The target is a DUF3168 domain-containing protein from Lactobacillales.

Target sequence: MIKPSITQELYDTIYFNLEKMCYTVYEKLPEEEVPYPFIVMGPIHKRHRNLKTAIGVICDVDIDVWGDSESRFSVDSIIDEIDSVTRINTDSWKFIKRINESDCQILHDNSTDHDLLHGVMSLVFESR

Starting minibinder: SPISEWQIRILINALENWRRGRVKNRAQAERLRRRLESPEVREAVRKVLENGPEDRKEKVRELIRELKEAIRRVEAQ

Predicted structure:
Amino acid sequence: MIKPSITQELYDTIYFNLEKMCYTVYEKLPEEEVPYPFIVMGPIHKRHRNLKTAIGVICDVDIDVWGDSESRFSVDSIIDEIDSVTRINTDSWKFIKRINESDCQILHDNSTDHDLLHGVMSLVFESR
Amino acid sequence: SPISEWQIRILINALENWRRGRVKNRAQAERLRRRLESPEVREAVRKVLENGPEDRKEKVRELIRELKEAIRRVEAQ
């Protein structure tokens, strides 16, 4: 029996939850243009941290939200919804967002010559 | 396979946004370095430099240089 790793469980859970919200999610950038908005989930990076009572597992989750000029509200809404998640339960693990180590950057276009909107999310989750 | 113009636009916008993000501390520098060194980004950069338009090549080189310098500045502190 093959059991998924902690990072695979987290990845699959986030991916499924985004699809359940009816968002378009990819594991890598498509080779050709696709309808906006869409989400790209990068690989999860695992590291260990010495917590006061134990060694914790920390997962870095990188999410990119892409939109065009007609999807600005949708891009902002997707980012806000993802950023609002502070707890994620997978089959084997409970994760808490480390808010002070997480970052969300929304590129606001103030120029008519910008073609794309890009939300950059760097989320940090700690296993329990 | 060759990189599409759409993929070039995406890459350049990603690099520009990361530059705007301003790297302030070592954790942010490590995160940016991971993104730049990822296989997907490295492959996209390689494809632009091999078969992209010259103005796109110049833009990518400039952005990469600036991002690496921002990382080094933080790491020197």

Every structure and outcome here reflects how a prediction model sees the interface, and none was measured in a lab.

What does R9Q do, replacing a charged arginine on the binder's first helix with a neutral glutamine?

Result: Predicted binding is about level with the starting design, which remains the baseline. Arg9 only grazes the target's Leu116, and Gln9 makes no lasting contact, so in this design there seems to be little to lose.

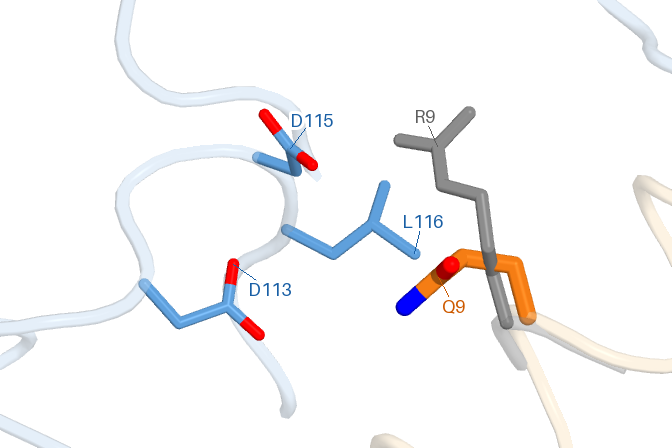
R9Q beside target Asp113, Asp115 and Leu116, with the old side chain gray, the new one orange and target residues blue. Dashes in these pictures mark polar contacts in a single prediction; a bond that most other predictions lack is treated as absent in the text.

How does W6I fare, trading an aromatic ring on helix 1 for a branched aliphatic side chain?

Result: The mutant is a far poorer predicted binder. Trp6 lies against the target's Leu29, Pro30, Glu32, Glu33 and Phe38 and hydrogen-bonds to Tyr36, whereas Ile6 reaches only Glu33. Isoleucine is hydrophobic too, but it probably lacks the breadth to cover this patch, and its side chain cannot donate a hydrogen bond.

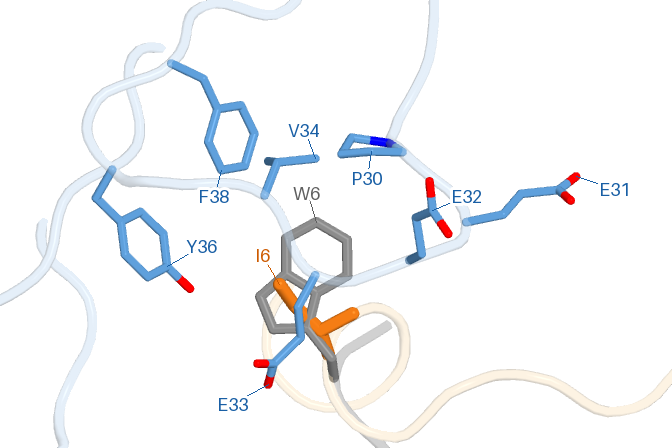
W6I with target Pro30, Glu32, Glu33, Tyr36 and Phe38.

Farther along helix 1, what happens when N17T exchanges an amide for a hydroxyl?

Result: The modelled interaction is essentially unchanged, and the baseline keeps Asn17. Threonine preserves both the contact with target Leu107 and the hydrogen bond to His118, and also touches Val120. Either polar group appears able to serve here.

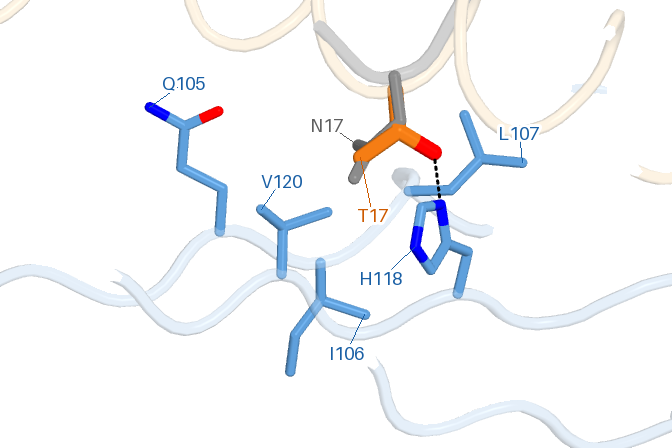
N17T with target Leu107, His118 and Val120.

What is the effect of S4K, which adds a positive charge to the loop before helix 1?

Result: This mutant underperforms in silico. Ser4 hydrogen-bonds to the backbone of target Glu31, while Lys4 forms a salt bridge with Glu32 instead. An exposed charge pair may not repay the cost of holding a long, flexible side chain in place.

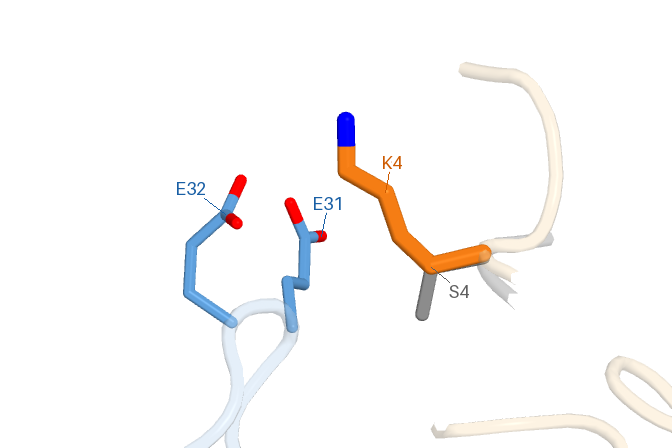
S4K with target Glu31 and Glu32.

How does the design respond to I10Y, which puts an aromatic ring in the middle of helix 1?

Result: By the model, it is less likely to bind. Ile10 rests on the target's Leu29 and Trp66. Tyr10 keeps these, adds Phe38 and Leu116, and hydrogen-bonds to Tyr36, but the binder's Trp6 loses touch with target Leu29 and Pro30. The ring may gain its contacts by crowding its neighbour.

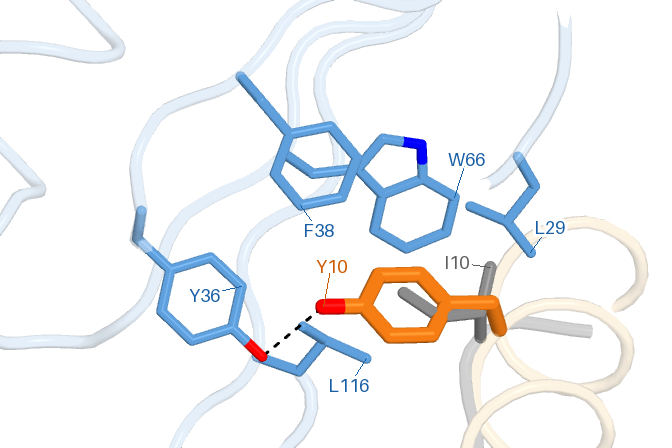
I10Y with target Leu29, Tyr36, Phe38, Trp66 and Leu116.

What comes of W18Y, a swap of one aromatic residue for another late in helix 1?

Result: The mutant is a better predicted binder and becomes the baseline. Both rings lean on target Val120, so the contacts do not explain the gain. The smaller, more polar tyrosine may simply sit more comfortably on this part of the target's sheet.

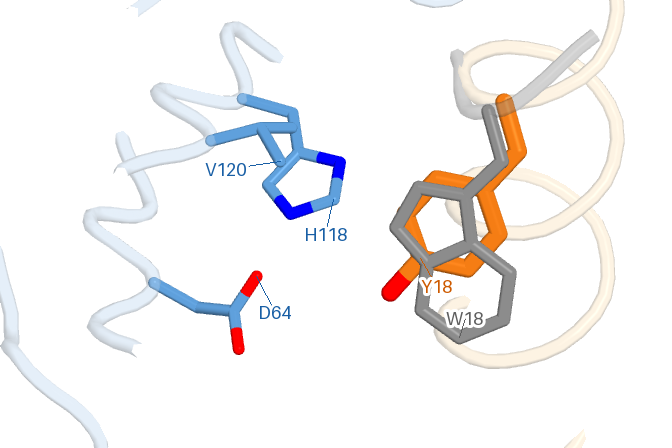
W18Y with target Asp64, His118 and Val120.

With Tyr18 in place, what does N13T do on the same face of the helix?

Result: The modelled interaction gets stronger, and the baseline now carries both W18Y and N13T. In the preceding baseline Asn13 touches only target Trp66, while Thr13 also meets Leu116, plausibly because its methyl group suits these nonpolar neighbours. The binder's Asn17 gains hydrogen bonds to the backbone of target Gln105 and His118, and binder Gln7 replaces Ser4 in bonding to the backbone of target Glu31, so some of the benefit may be indirect.

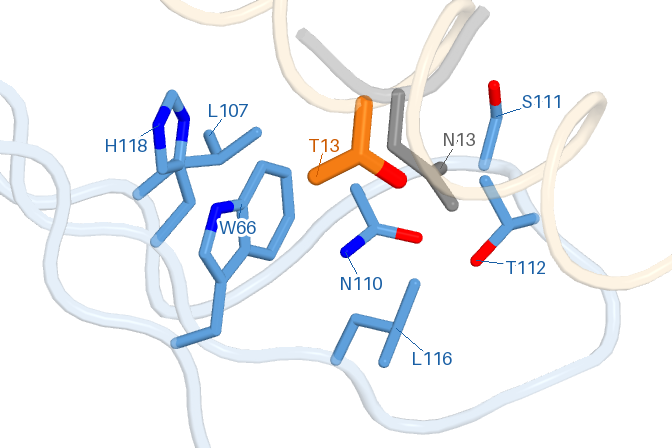
N13T with target Trp66, Leu107, Leu116 and His118.

What if N17S shortens the polar side chain one turn farther along?

Result: The model finds binding about as likely as before, and the baseline stands. Ser17 gives up part of the network that Asn17 makes with target Gln105 and His118, along with the Leu107 contact. Like threonine, however, it still hydrogen-bonds to His118, which suggests that this bond is the part that matters.

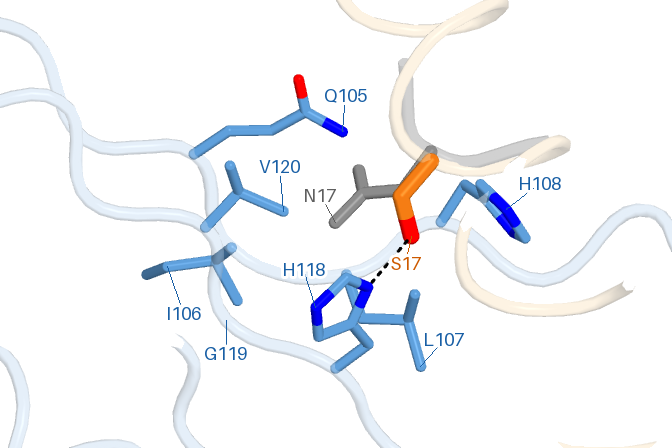
N17S with target Gln105, Leu107 and His118.

How does I10L compare, replacing a helix 1 isoleucine with its isomer?

Result: Predicted binding is much weaker. Leu10 retains target Leu29 and Trp66 and adds Leu116, yet the binder moves on the target. Its Trp6 parts from target Leu29, and its Arg9 no longer lies against target His114. As with tyrosine, a different shape at position 10 seems to disturb the surrounding fit.

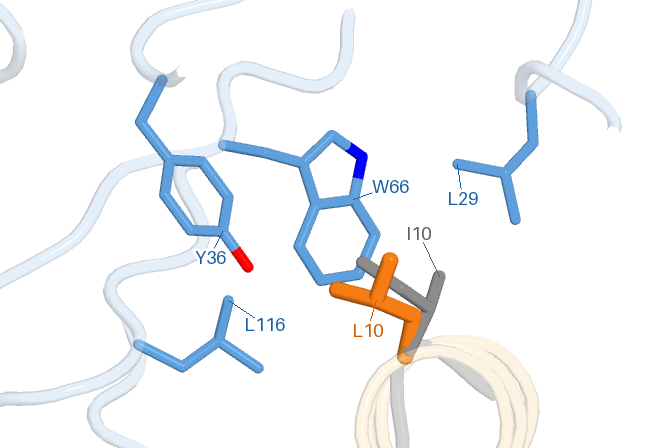
I10L with target Leu29, Tyr36, Trp66 and Leu116.

Near the end of helix 1, what follows from the shorter, neutral side chain of R20N?

Result: The mutant is a poorer predicted binder. Arg20 lies against target Leu107, whereas Asn20 has no consistent partner. Arginine's long hydrocarbon stem can cover a nonpolar residue, and asparagine is probably too short to do so.

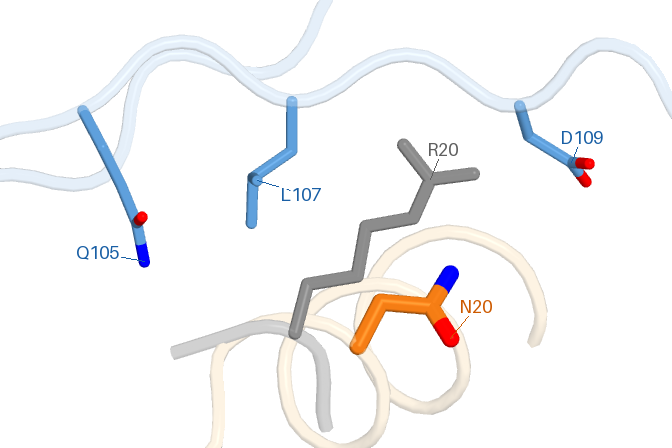
R20N with target Gln105, Leu107 and Asp109.

Over on helix 3, what does removing a negative charge with E40N do?

Result: The modelled interaction gets weaker. Glu40 only brushes target Lys28, and Asn40 actually settles against it, so direct contact does not account for the decline. A longer-range attraction between glutamate and lysine may have been lost.

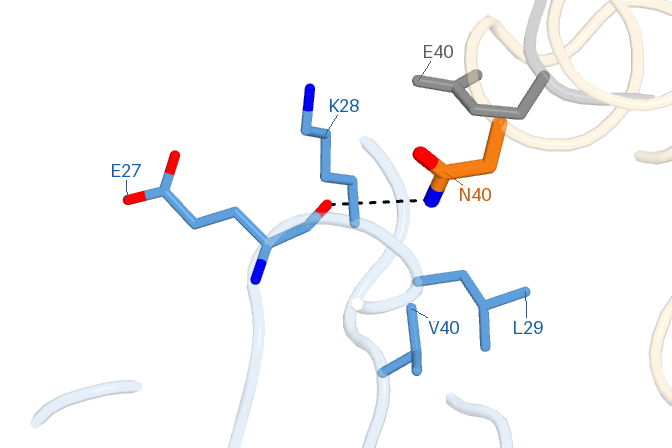
E40N with target Glu27, Lys28 and Leu29.

What happens when W6R places a long, positively charged side chain early in helix 1?

Result: It underperforms the baseline in silico. Arg6 touches only target Glu33, giving up tryptophan's contacts with Leu29, Pro30, Glu32 and Phe38 and its hydrogen bond to Tyr36. The binder's Arg9 finds new polar partners in target Asp109 and Thr112, without making up the difference. Despite the nearby glutamates, this site seems to prefer a broad ring.

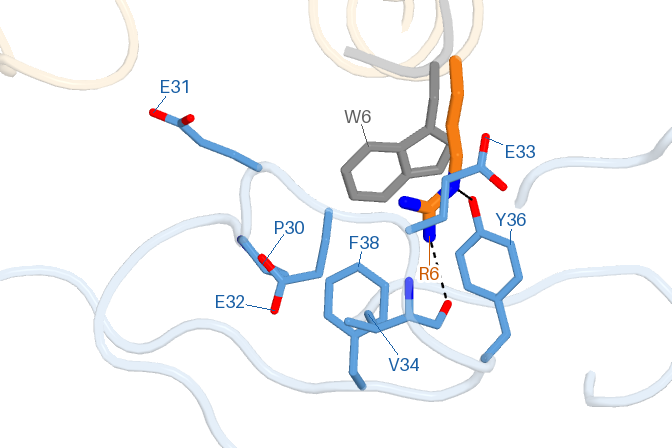
W6R with target Pro30, Glu32, Glu33, Tyr36 and Phe38.

How does A14L turn out, enlarging a nonpolar residue on helix 1?

Result: Binding becomes less likely, by the model. Ala14 sits against target Trp66, and Leu14 extends to His118 as well. Meanwhile binder Trp6 loses target Leu29, and binder Asn17 loses its bond to the backbone of target Gln105. The extra bulk may keep the helix from seating closely.

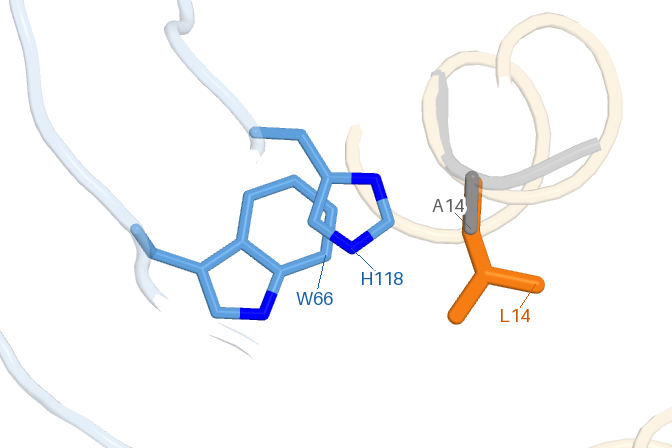
A14L with target Trp66 and His118.

What does R9L do, turning a charged position on helix 1 hydrophobic?

Result: The mutant underperforms in silico by a wide margin. In this baseline Arg9 hydrogen-bonds to target His114 and rests on both His114 and Leu116. Leu9 keeps only the packing against His114, the binder changes position, and its Thr13 loses target Leu116. R9Q was tolerated when Arg9 was hardly engaged, so the contrast may reflect the changed baseline as well as leucine's lack of a polar group.

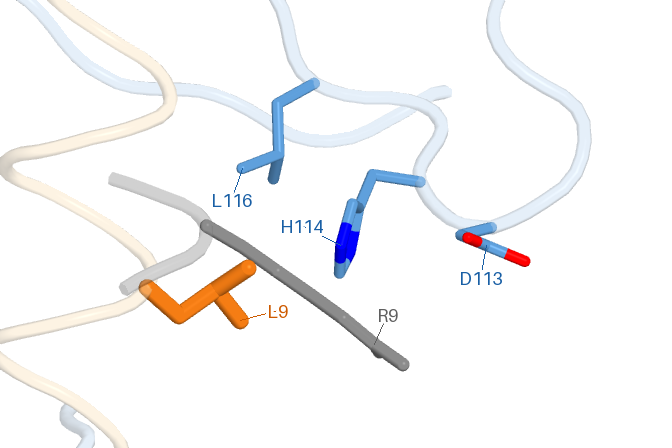
R9L with target Asp113, His114 and Leu116.

On helix 4, what is the effect of R56K, which exchanges one positive residue for another?

Result: This is a poorer predicted binder. Arg56 makes only glancing contact with target Asp113, and Lys56 has no steady contact, a difference that hardly explains the outcome. Indirect changes may contribute, since binder Arg20 also comes away from target Leu107.

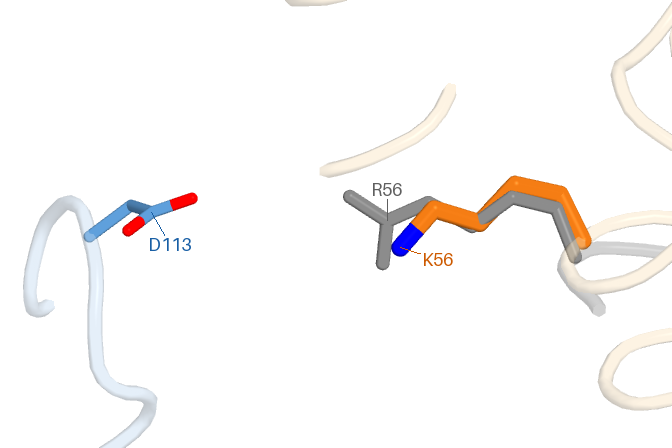
R56K with target Asp113.

How does the design fare when R31N puts a short amide on helix 2?

Result: Its modelled interaction weakens. Arg31 forms salt bridges with the target's Asp60 and Asp62 and hydrogen-bonds to the backbone of Val61 and Leu123. Asn31 retains only a contact with Ser122. Binder Arg35 gains a salt bridge to target Asp64, but this acidic strand apparently still calls for arginine's reach and charge at position 31.

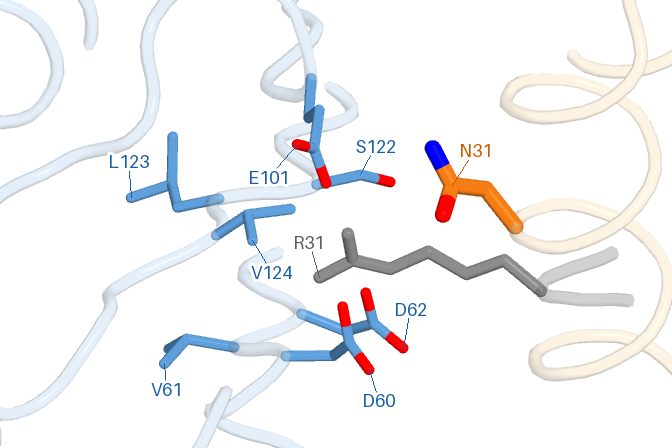
R31N with target Asp60, Val61, Asp62, Ser122 and Leu123.

What about E16Y, which replaces an acidic side chain on helix 1 with an aromatic one?

Result: The model makes this mutant far less likely to bind. Glu16 hydrogen-bonds to Ser111 in a target loop, while Tyr16 finds no stable partner. The binder's Gln7, Asn17 and Arg35 also lose hydrogen bonds. The carboxylate may help tether the loop, though that bond alone is an uncertain explanation for so large a drop.

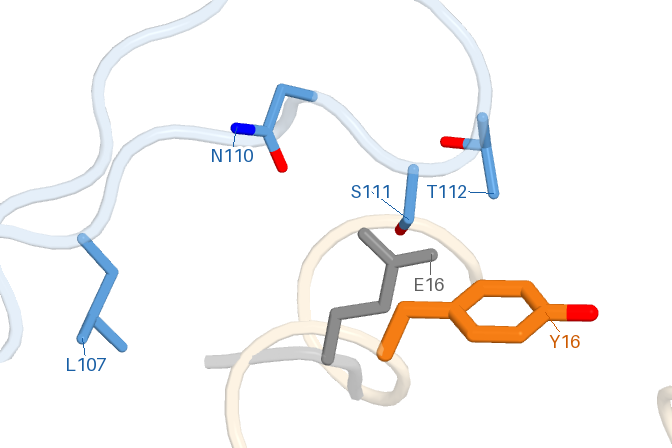
E16Y with target Asn110, Ser111 and Thr112.

What happens when R34A trims a helix 2 side chain to a methyl group?

Result: Predicted binding falls below the baseline. Arg34 lies against target His45 and forms a salt bridge with Asp60, and Ala34 reaches neither. Alanine favors helices, but that presumably cannot offset the missing packing and charge pairing.

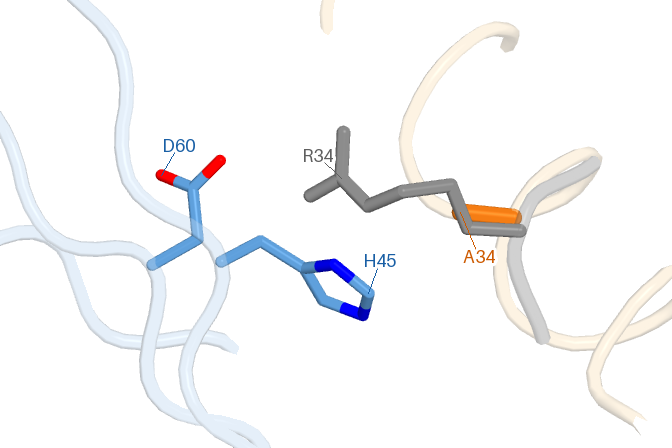
R34A with target His45 and Asp60.

How does N17L compare, placing a nonpolar side chain of similar shape on helix 1?

Result: The mutant is a much poorer predicted binder. Leu17 touches the target's Ile106, Leu107, His118 and Val120 but makes none of asparagine's hydrogen bonds to Gln105 and His118. Threonine and serine both kept a bond to His118 and were tolerated, so covering that histidine without offering a polar partner is a likely cause.

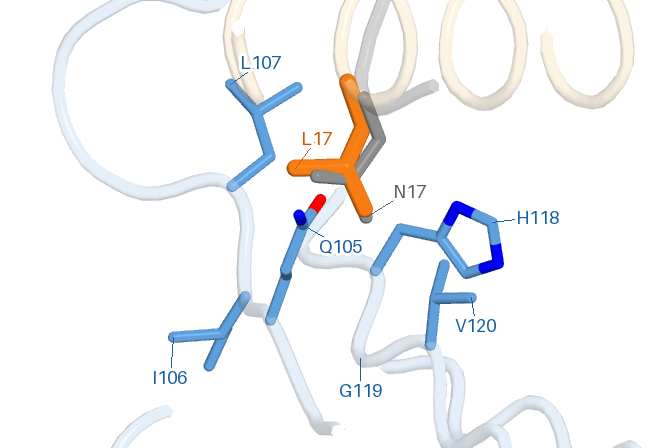
N17L with target Gln105, Ile106, Leu107, His118 and Val120.

The best design overall carries W18Y and N13T. It is a far better predicted binder than the start, and the model is confident in its interface.

Final sequence: SPISEWQIRILITALENYRRGRVKNRAQAERLRRRLESPEVREAVRKVLENGPEDRKEKVRELIRELKEAIRRVEAQ

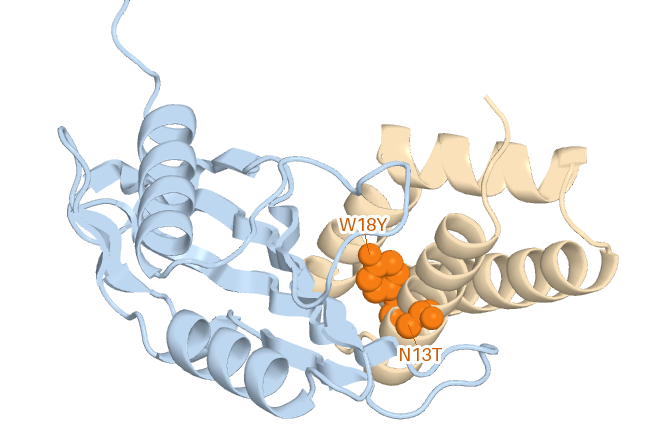
The final complex, with the target pale blue, the binder pale orange and the side chains changed by N13T and W18Y as orange spheres.

What, then, does this target want from a binder? The predictions favor a closely seated first helix. Binder position 6 does best with tryptophan, spread over the target patch formed by Leu29, Pro30, Tyr36 and Phe38. Against target Trp66, the preferred binder residues are compact: Ile10, Thr13 and Ala14. Tyrosine is favored over tryptophan at position 18, beside target Val120, and the long Arg20 over asparagine beside target Leu107.

Around this core, the predictions favor matched polar groups. Position 17 accepts asparagine, threonine or serine, each hydrogen-bonding to target His118. Binder Arg9 and Glu16 are best kept for their bonds to the target loop at His114 and Ser111. On helix 2, Arg31 and Arg34, accompanied by the untested Arg35, supply positive charge opposite target Asp60 and Asp62. The binder's peripheral Glu40 and Arg56 are also preferred to the replacements tried, for less clear reasons.

The changes to avoid, by the model, are removing the ring at position 6, reshaping or enlarging positions 10 and 14, putting lysine at position 4, shortening the arginines that engage the target, and replacing the polar groups at 9, 16 or 17 with largely hydrophobic ones. Extra contacts at one position are a poor guide when they cost a neighbour its fit.